# Fitting a minibinder to an OmpR family response regulator

A patch of leucine, methionine and proline bordered by acidic side chains poses a double problem. A binder has to cover the nonpolar surface while leaving the nearby carboxylates with water or a polar partner. Here the patch belongs to a DNA-binding response regulator of the OmpR family from Novosphingobium.

The target sequence: MRVLLVEDEPLLAMLLEESLVDLGHEPVGAVATVSQAMALLDSETVDCALLDFSLGGNDNSVAVAQRLRQAGVPFCYLSGHSSLDTGSGAPDAPMMTKPVSIVHLEAALDQMESKTGANLRIPADCPAGQGSSA

The starting minibinder, 91 residues long: SGGYIREAARARRLTRQGREDEAYELVMDIRRRQRREFERGGRDPEFLAALAASILAGKAFYKFAKNRRKKREMHAAIADLLSMYMFIRAQ

Here is the predicted structure of the unmutated complex.
């Protein structure tokens, strides 16, 4: 899949890009800001996204998430906490706690890939620490 | 804690030279010592810079290593280093 990554921590972004390539996906961009993400979505085909909920300063990825939801593009949040502050109008989506394990990343990508296909396996219970693609 | 950046640079050099087992063991040793220092309250800017250097050394190994088991173990080690790094940054 062509994967958009929105992450403002450079060291984590580098790890996630390498992990995506190792899992057989294409990182189409690793961007740190909402405006960079919007520009990339204007110019590139994106199959799914990984969105850090909190970005630099007091910014967040809610506007990016809303645009992806409107376009029918599946996405997953990355968070430093086990839950999100939904008071900002964030669309509902799966979440991974940072730092992201390769097992959890693979499971999330498999789940989002199944949403781009019509008839796929049951993706419903991929909790933290369980990397099965069953 | 003053030696970590030099050791991380050595680990990156070992990786570039194709000395995979030596690079692996050095990064894993650095990570274990940094985990202990973190648990003892290490939080200063020099320690944060040392964590960043170790993460970059681990990432270089992950990119070039051939052994799949060592790659998976290095990914987990980088995740551990990142958890410490991001915890300190959030303070």
């Amino acid at each position: 899949m062509r994967v958009l990554l929105v992450e403002d921590e450079p060291l984590l972004a580098m790890l996630l890009e390498e992990s995506l390539v190792d899992l057989g996906h294409e990182p189409v961009g690793a961007v740190a800001t909402v405006s960079q993400a919007m520009a990339l979505l204007d110019s590139e085909t994106v199959d799914c996204a990984l969105l850090d909920f909190s970005l630099g300063g007091n910014d967040n990825s809610v506007a990016v998430a809303q645009r992806l939801r409107q376009a029918g593009v599946p996405f997953c949040y990355l968070s430093g906490h086990s839950s999100l502050d939904t008071g900002s109008g964030a669309p509902d989506a799966p979440m991974m706690t940072k730092p992201v394990s390769i097992v959890h990343l693979e499971a999330a990508l498999d789940q989002m890939e199944s949403k781009t296909g019509a008839n796929l396996r049951i993706p419903a219970d991929c909790p933290a620490g369980q990397g099965s693609s069953a | 804690s003053g030696g970590y950046i030099r050791e991380a640079a050595r680990a990156r050099r070992l990786t570039r030279q194709g000395r995979e087992d030596e690079a692996y063991e050095l990064v894993m040793d650095i990570r274990r010592r940094q985990r202990r220092e973190f648990e003892r309250g290490g939080r200063d800017p020099e320690f944060l810079a040392a964590l960043a250097a170790s993460i970059l050394a681990g990432k270089a190994f992950y990119k070039f290593a051939k052994n799949r088991r060592k790659k998976r173990e290095m990914h987990a080690a980088i995740a551990d280093l990142l958890s410490m790094y991001m915890f300190i940054r959030a303070q």

All structures and binding changes described here are computed predictions rather than experimental measurements.

Binder helices 3 and 4 lie across the target's L11, L12, M14, L15 and P99, and reach its acidic E9, E18 and D22. Each candidate carries one swap and is compared with the incumbent, the best design so far.

## Helix 4 and the target's loops

The first candidate, H75I, gives a predicted loss. In the starting design, this histidine rests against target L15, S101 and I102 and hydrogen-bonds to S19. With isoleucine, the binder has no reliable placement. A branched hydrocarbon offers neither a flat ring nor a hydrogen bond, and either omission may matter.

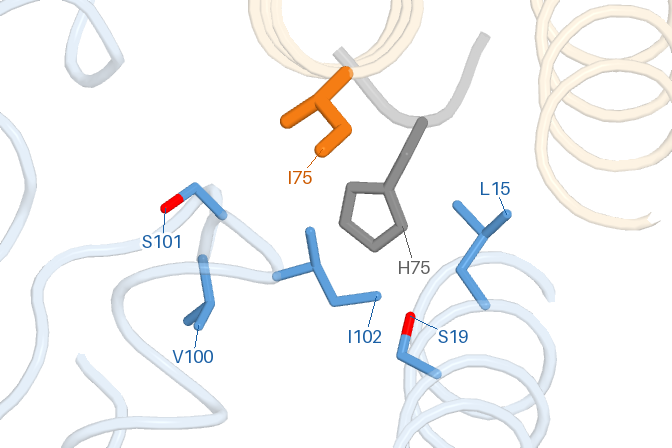
H75I is shown with target L15, S19, V100, S101 and I102, with the old side chain gray, the new one orange and target residues blue. Each close-up shows one of several predicted models, with close polar atoms joined by dashes; the text counts only contacts that most of the models share.

With R89K, computed binding goes up, and this candidate becomes the incumbent. Arginine and lysine both form a salt bridge with E9 in a target loop. Lysine's more compact charged group might suit the geometry, but the contacts do not explain the difference.

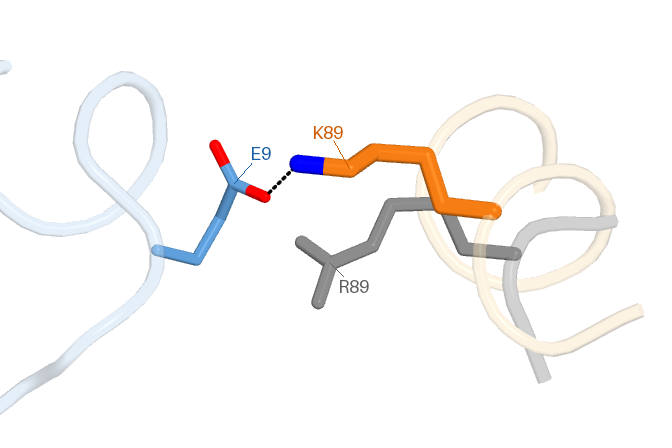
R89K is shown beside target E9.

S83A leaves predicted affinity about level, so serine stays. Either side chain touches target P99, which suggests that the hydroxyl adds little against the proline ring.

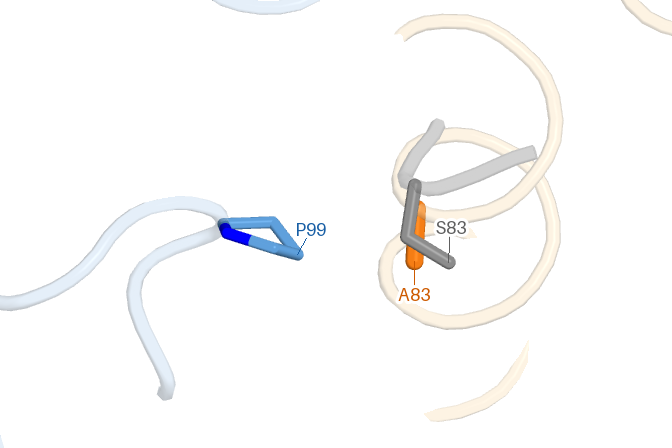
S83A is shown beside target P99.

L82P brings a large predicted loss. Leucine sits in the middle of the interface, against target L11, L12 and L15, whereas the proline candidate finds no well-defined binding mode. Proline reduces the nonpolar reach and lacks the backbone NH that a helix needs, so it probably disturbs both the packing and helix 4 itself.

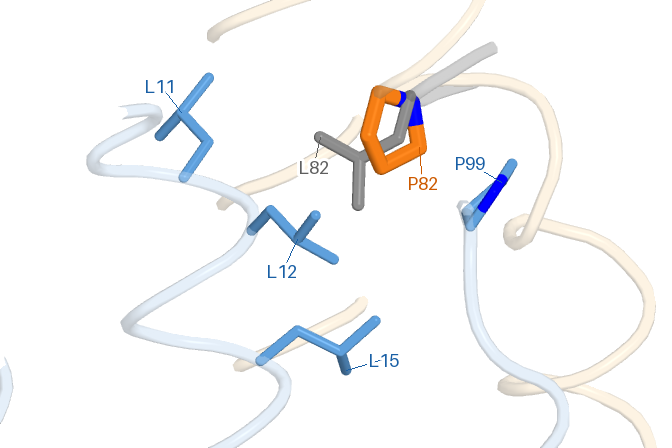
L82P is laid onto the incumbent's pose, near target L11, L12, L15 and P99.

## Helix 3 along the target helix

Y62R is computed to be strongly unfavorable. Tyrosine lies along target E18, S19 and D22 and hydrogen-bonds to D22, but with arginine the arrangement of the complex is uncertain. Although a positive charge looks appropriate beside these acids, it apparently cannot replace a rigid ring with a well-placed hydroxyl.

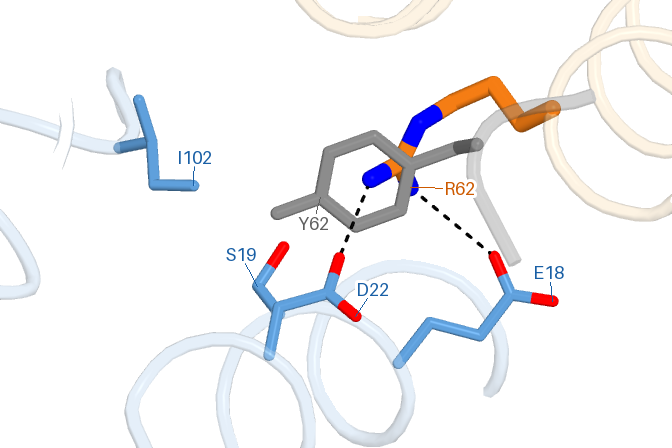
Y62R is shown with target E18, S19, D22 and I102.

For I55M, predicted affinity is much lower. Isoleucine contacts target L11, and the methionine candidate cannot be placed with confidence. Both residues are nonpolar, so shape is the likelier cause: methionine is longer, more flexible and unbranched.

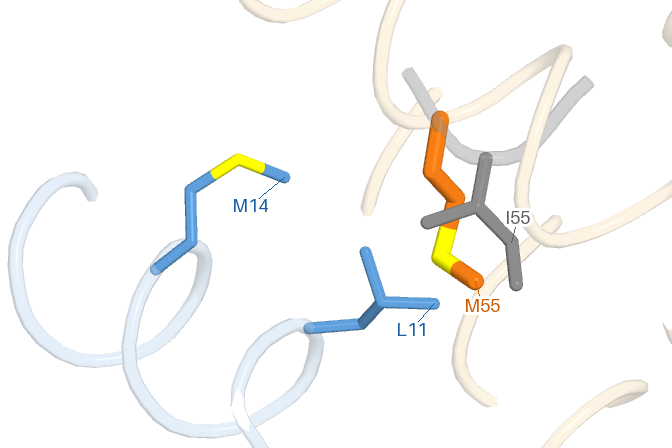
I55M is shown with target L11 and M14.

At the same position, I55W sends computed binding sharply down. No dependable structure shows what becomes of the contact with target L11. Taken with methionine, the bulky indole suggests that there is little room for anything longer than isoleucine.

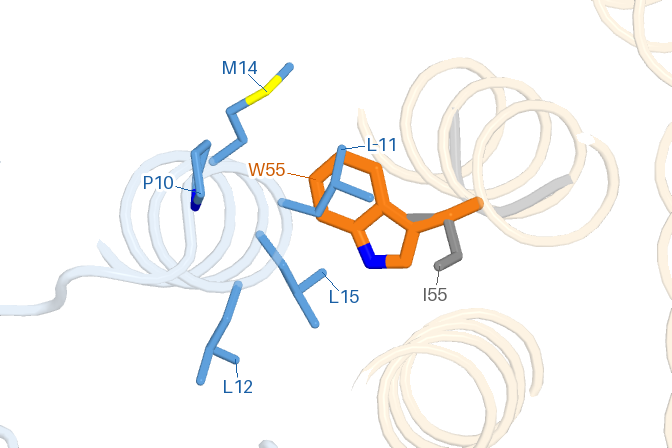
I55W is laid onto the incumbent's pose, near target P10, L11, L12, M14 and L15.

## Helix 4 around target P99 and E9

The swap A79E produces a large predicted loss. Alanine sits against target P99, while glutamate leaves the binder without a settled position. A plausible reason is the cost of stripping water from a carboxylate and pressing it onto a nonpolar surface.

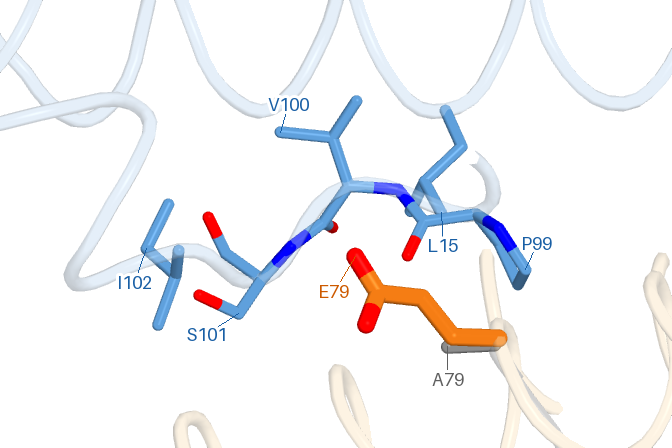
A79E is laid onto the incumbent's pose, near target L15, P99, V100, S101 and I102.

Computed binding falls steeply with M86Y. The incumbent's methionine leans on target E9, and the tyrosine candidate yields no trustworthy complex. A flexible chain may fit this edge where a stiff aromatic ring cannot.

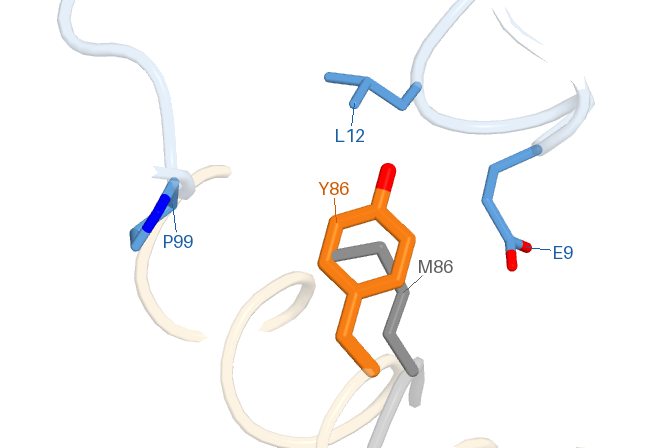
M86Y is shown with target E9, L12 and P99.

A79V gives a predicted gain and joins R89K in the incumbent. Valine keeps alanine's contact with target P99, and binder L82 now reaches that proline too. Set beside the glutamate result, this suggests that the position accepts some added volume if it is nonpolar.

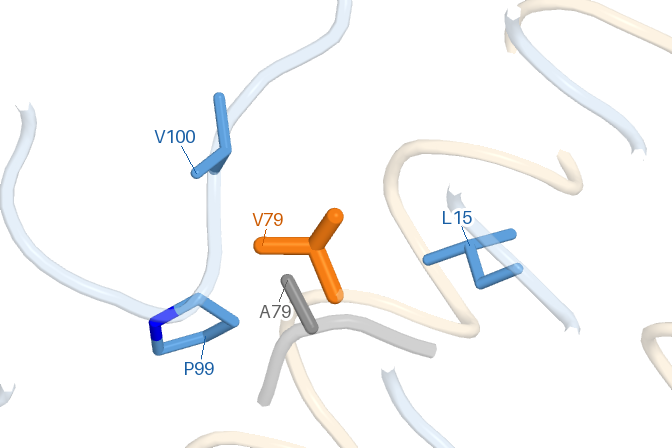
A79V is shown with target L15, P99 and V100.

## The nonpolar patch and its margins

With K59I, predicted affinity is much higher, and the swap is carried forward. This helix 3 lysine forms a salt bridge with target E18 in the starting design, but in the incumbent it only lies against target M14 and L15. Isoleucine covers the same residues without bringing a charge to them, and binder K63 gains a salt bridge with E18. The benefit may come from this division of labor, with hydrocarbon over the patch and a nearby lysine serving the acid.

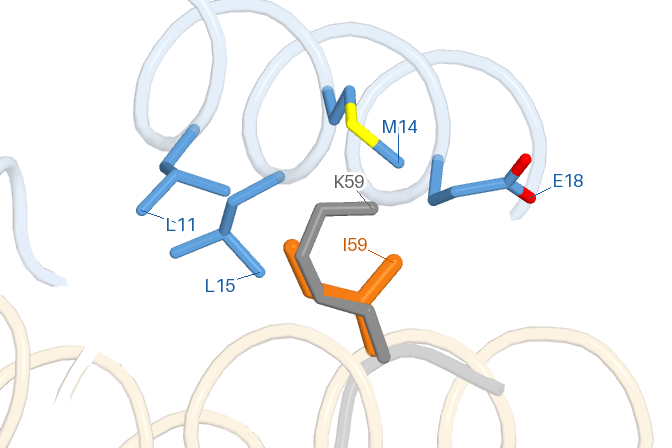
K59I is shown with target L11, M14, L15 and E18.

A52V makes little difference to computed binding and is not kept. Alanine, on helix 3, only grazes target L11, whereas valine sits firmly against it. A fuller contact at the margin need not bring a predicted gain.

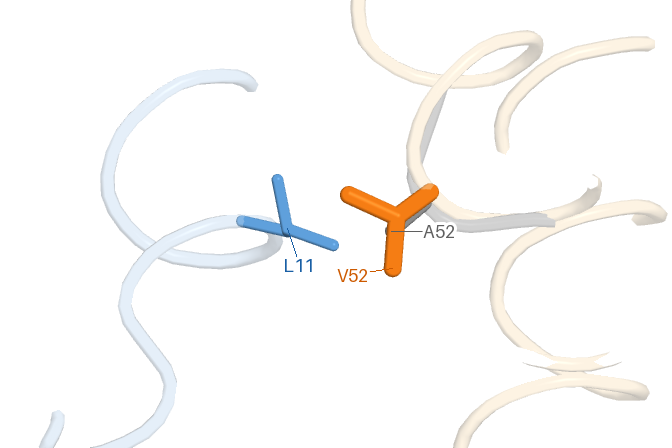
A52V is shown beside target L11.

S83A, now made in the incumbent that carries V79 and I59, is again computed to be neutral. Contact with target P99 persists, and serine is retained. The hydroxyl still seems dispensable, even with more packing around the proline.

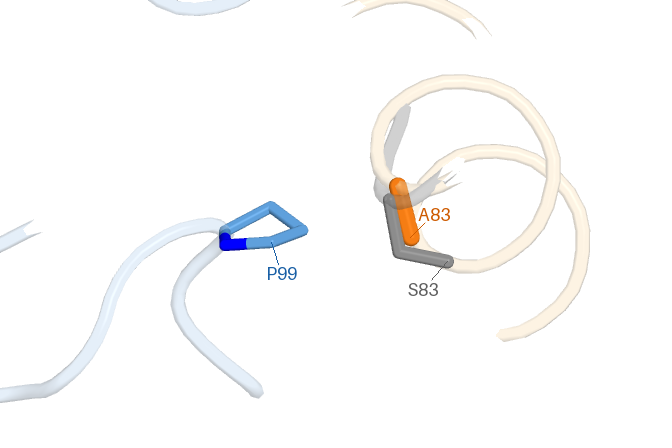
S83A is shown in this later background, next to target P99.

Predicted affinity holds roughly steady with I55V, so isoleucine remains. Valine preserves the contact with target L11 despite having one carbon fewer. Unlike methionine and tryptophan, it shares isoleucine's compact, beta-branched shape, which may be what this position needs.

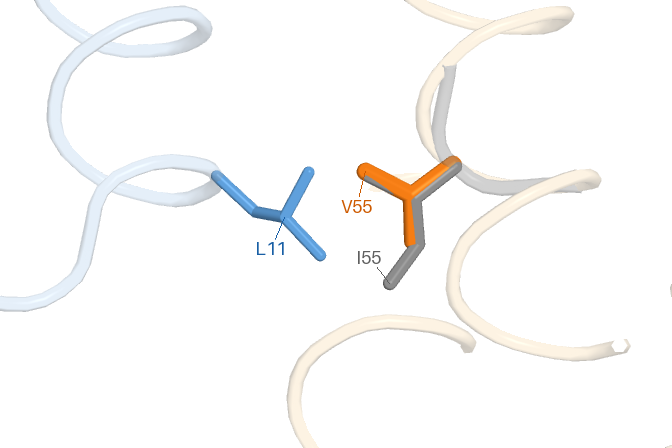
I55V is shown beside target L11.

L82M yields no clear predicted gain or loss, and the incumbent stands. Methionine touches target L11, L12, L15 and P99 just as leucine does, and binder M86 picks up a contact with P99. The same amino acid thus fares very differently at binder positions 55 and 82, presumably because the available space differs.

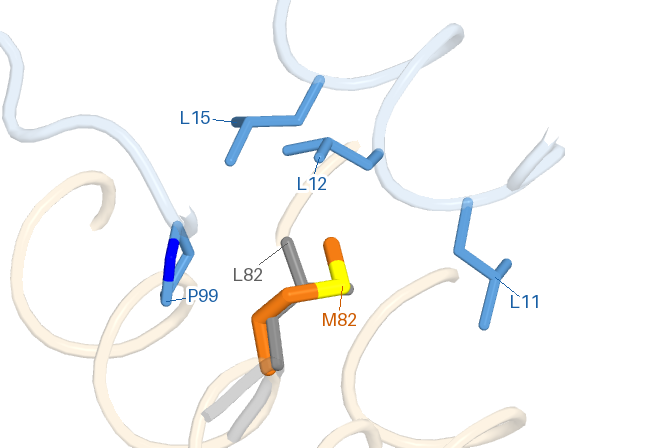
L82M is shown with target L11, L12, L15 and P99.

## The supporting helices and the contact with target S19

On binder helix 1, T15V leaves computed binding essentially unchanged and is not adopted. Neither threonine nor the similarly shaped valine makes lasting contact with the target, which fits the neutral result.

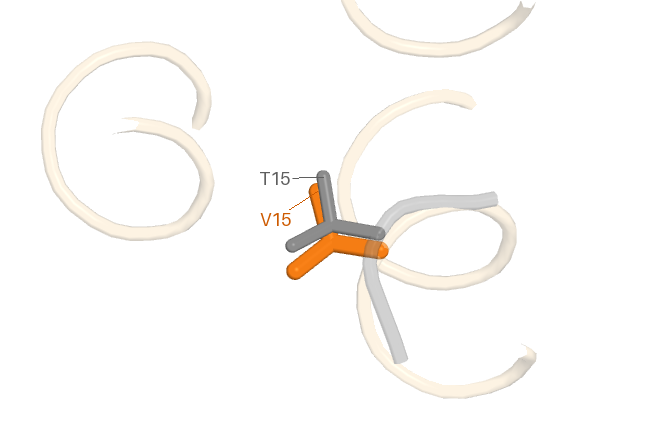
T15V is shown with no target residue close enough to draw.

H75A is computed to be unfavorable, so histidine stays on helix 4. Alanine still touches target I102, but gives up the contacts with L15 and S101 and the hydrogen bond to S19. Since isoleucine also lowers predicted affinity here, histidine's combination of ring shape and polarity probably matters.

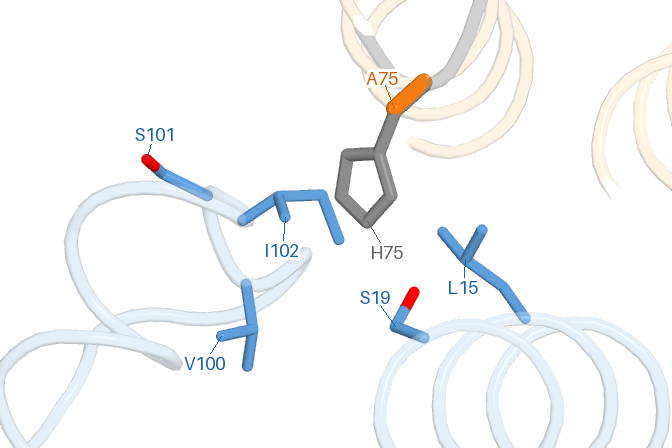
H75A is shown with target L15, S19, V100, S101 and I102.

For Y24F, on binder helix 2, predicted affinity is about the same, and tyrosine is kept. Neither ring engages the target consistently, so removing the hydroxyl takes nothing evident from the interface.

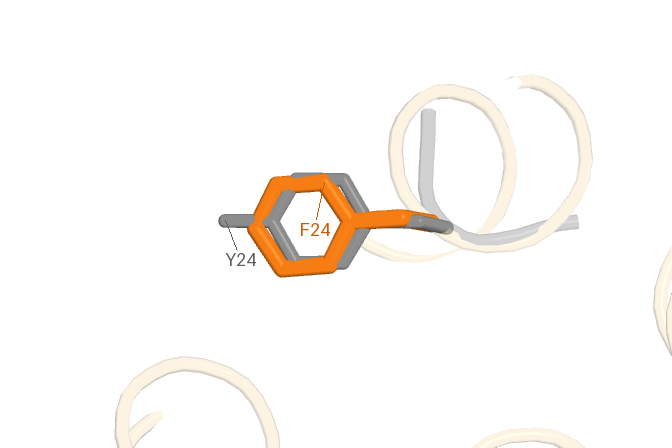
Y24F is shown with no target residue within drawing distance.

## What the target wants from a binder

The best design combines K59I+A79V+R89K. Its modelled interface is confident, and its predicted affinity is much higher than that of the starting design.

Its sequence: SGGYIREAARARRLTRQGREDEAYELVMDIRRRQRREFERGGRDPEFLAALAASILAGIAFYKFAKNRRKKREMHAAIVDLLSMYMFIKAQ

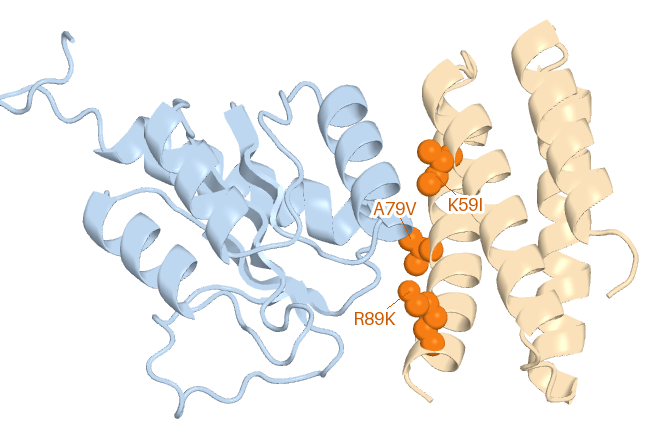
The whole final complex is shown with the target pale blue, the binder pale orange and the side chains of K59I+A79V+R89K as orange spheres.

The predictions favor a nonpolar center with closely matched shapes. On the binder, that means isoleucine at 59 over target M14 and L15, isoleucine or valine at 55 against target L11, valine at 79 against target P99, and leucine or methionine at 82 between the target's leucines and that proline. Binder L56, I78 and Y85 complete this surface, though no swap tests them.

Around the center, they favor binder Y62 and H75 hydrogen-bonding to target D22 and S19 respectively, and lysine over arginine at 89 opposite target E9. Binder K63 and K71, also untested, pair with target E18 and D22. Methionine suits binder position 86, and either serine or alanine serves at 83.

The predictions argue against long or bulky side chains at binder position 55, tyrosine at 86, proline at 82, and charge against the nonpolar patch, as with lysine at 59 or glutamate at 79. They also discourage giving up the hydrogen-bonding rings at 62 and 75.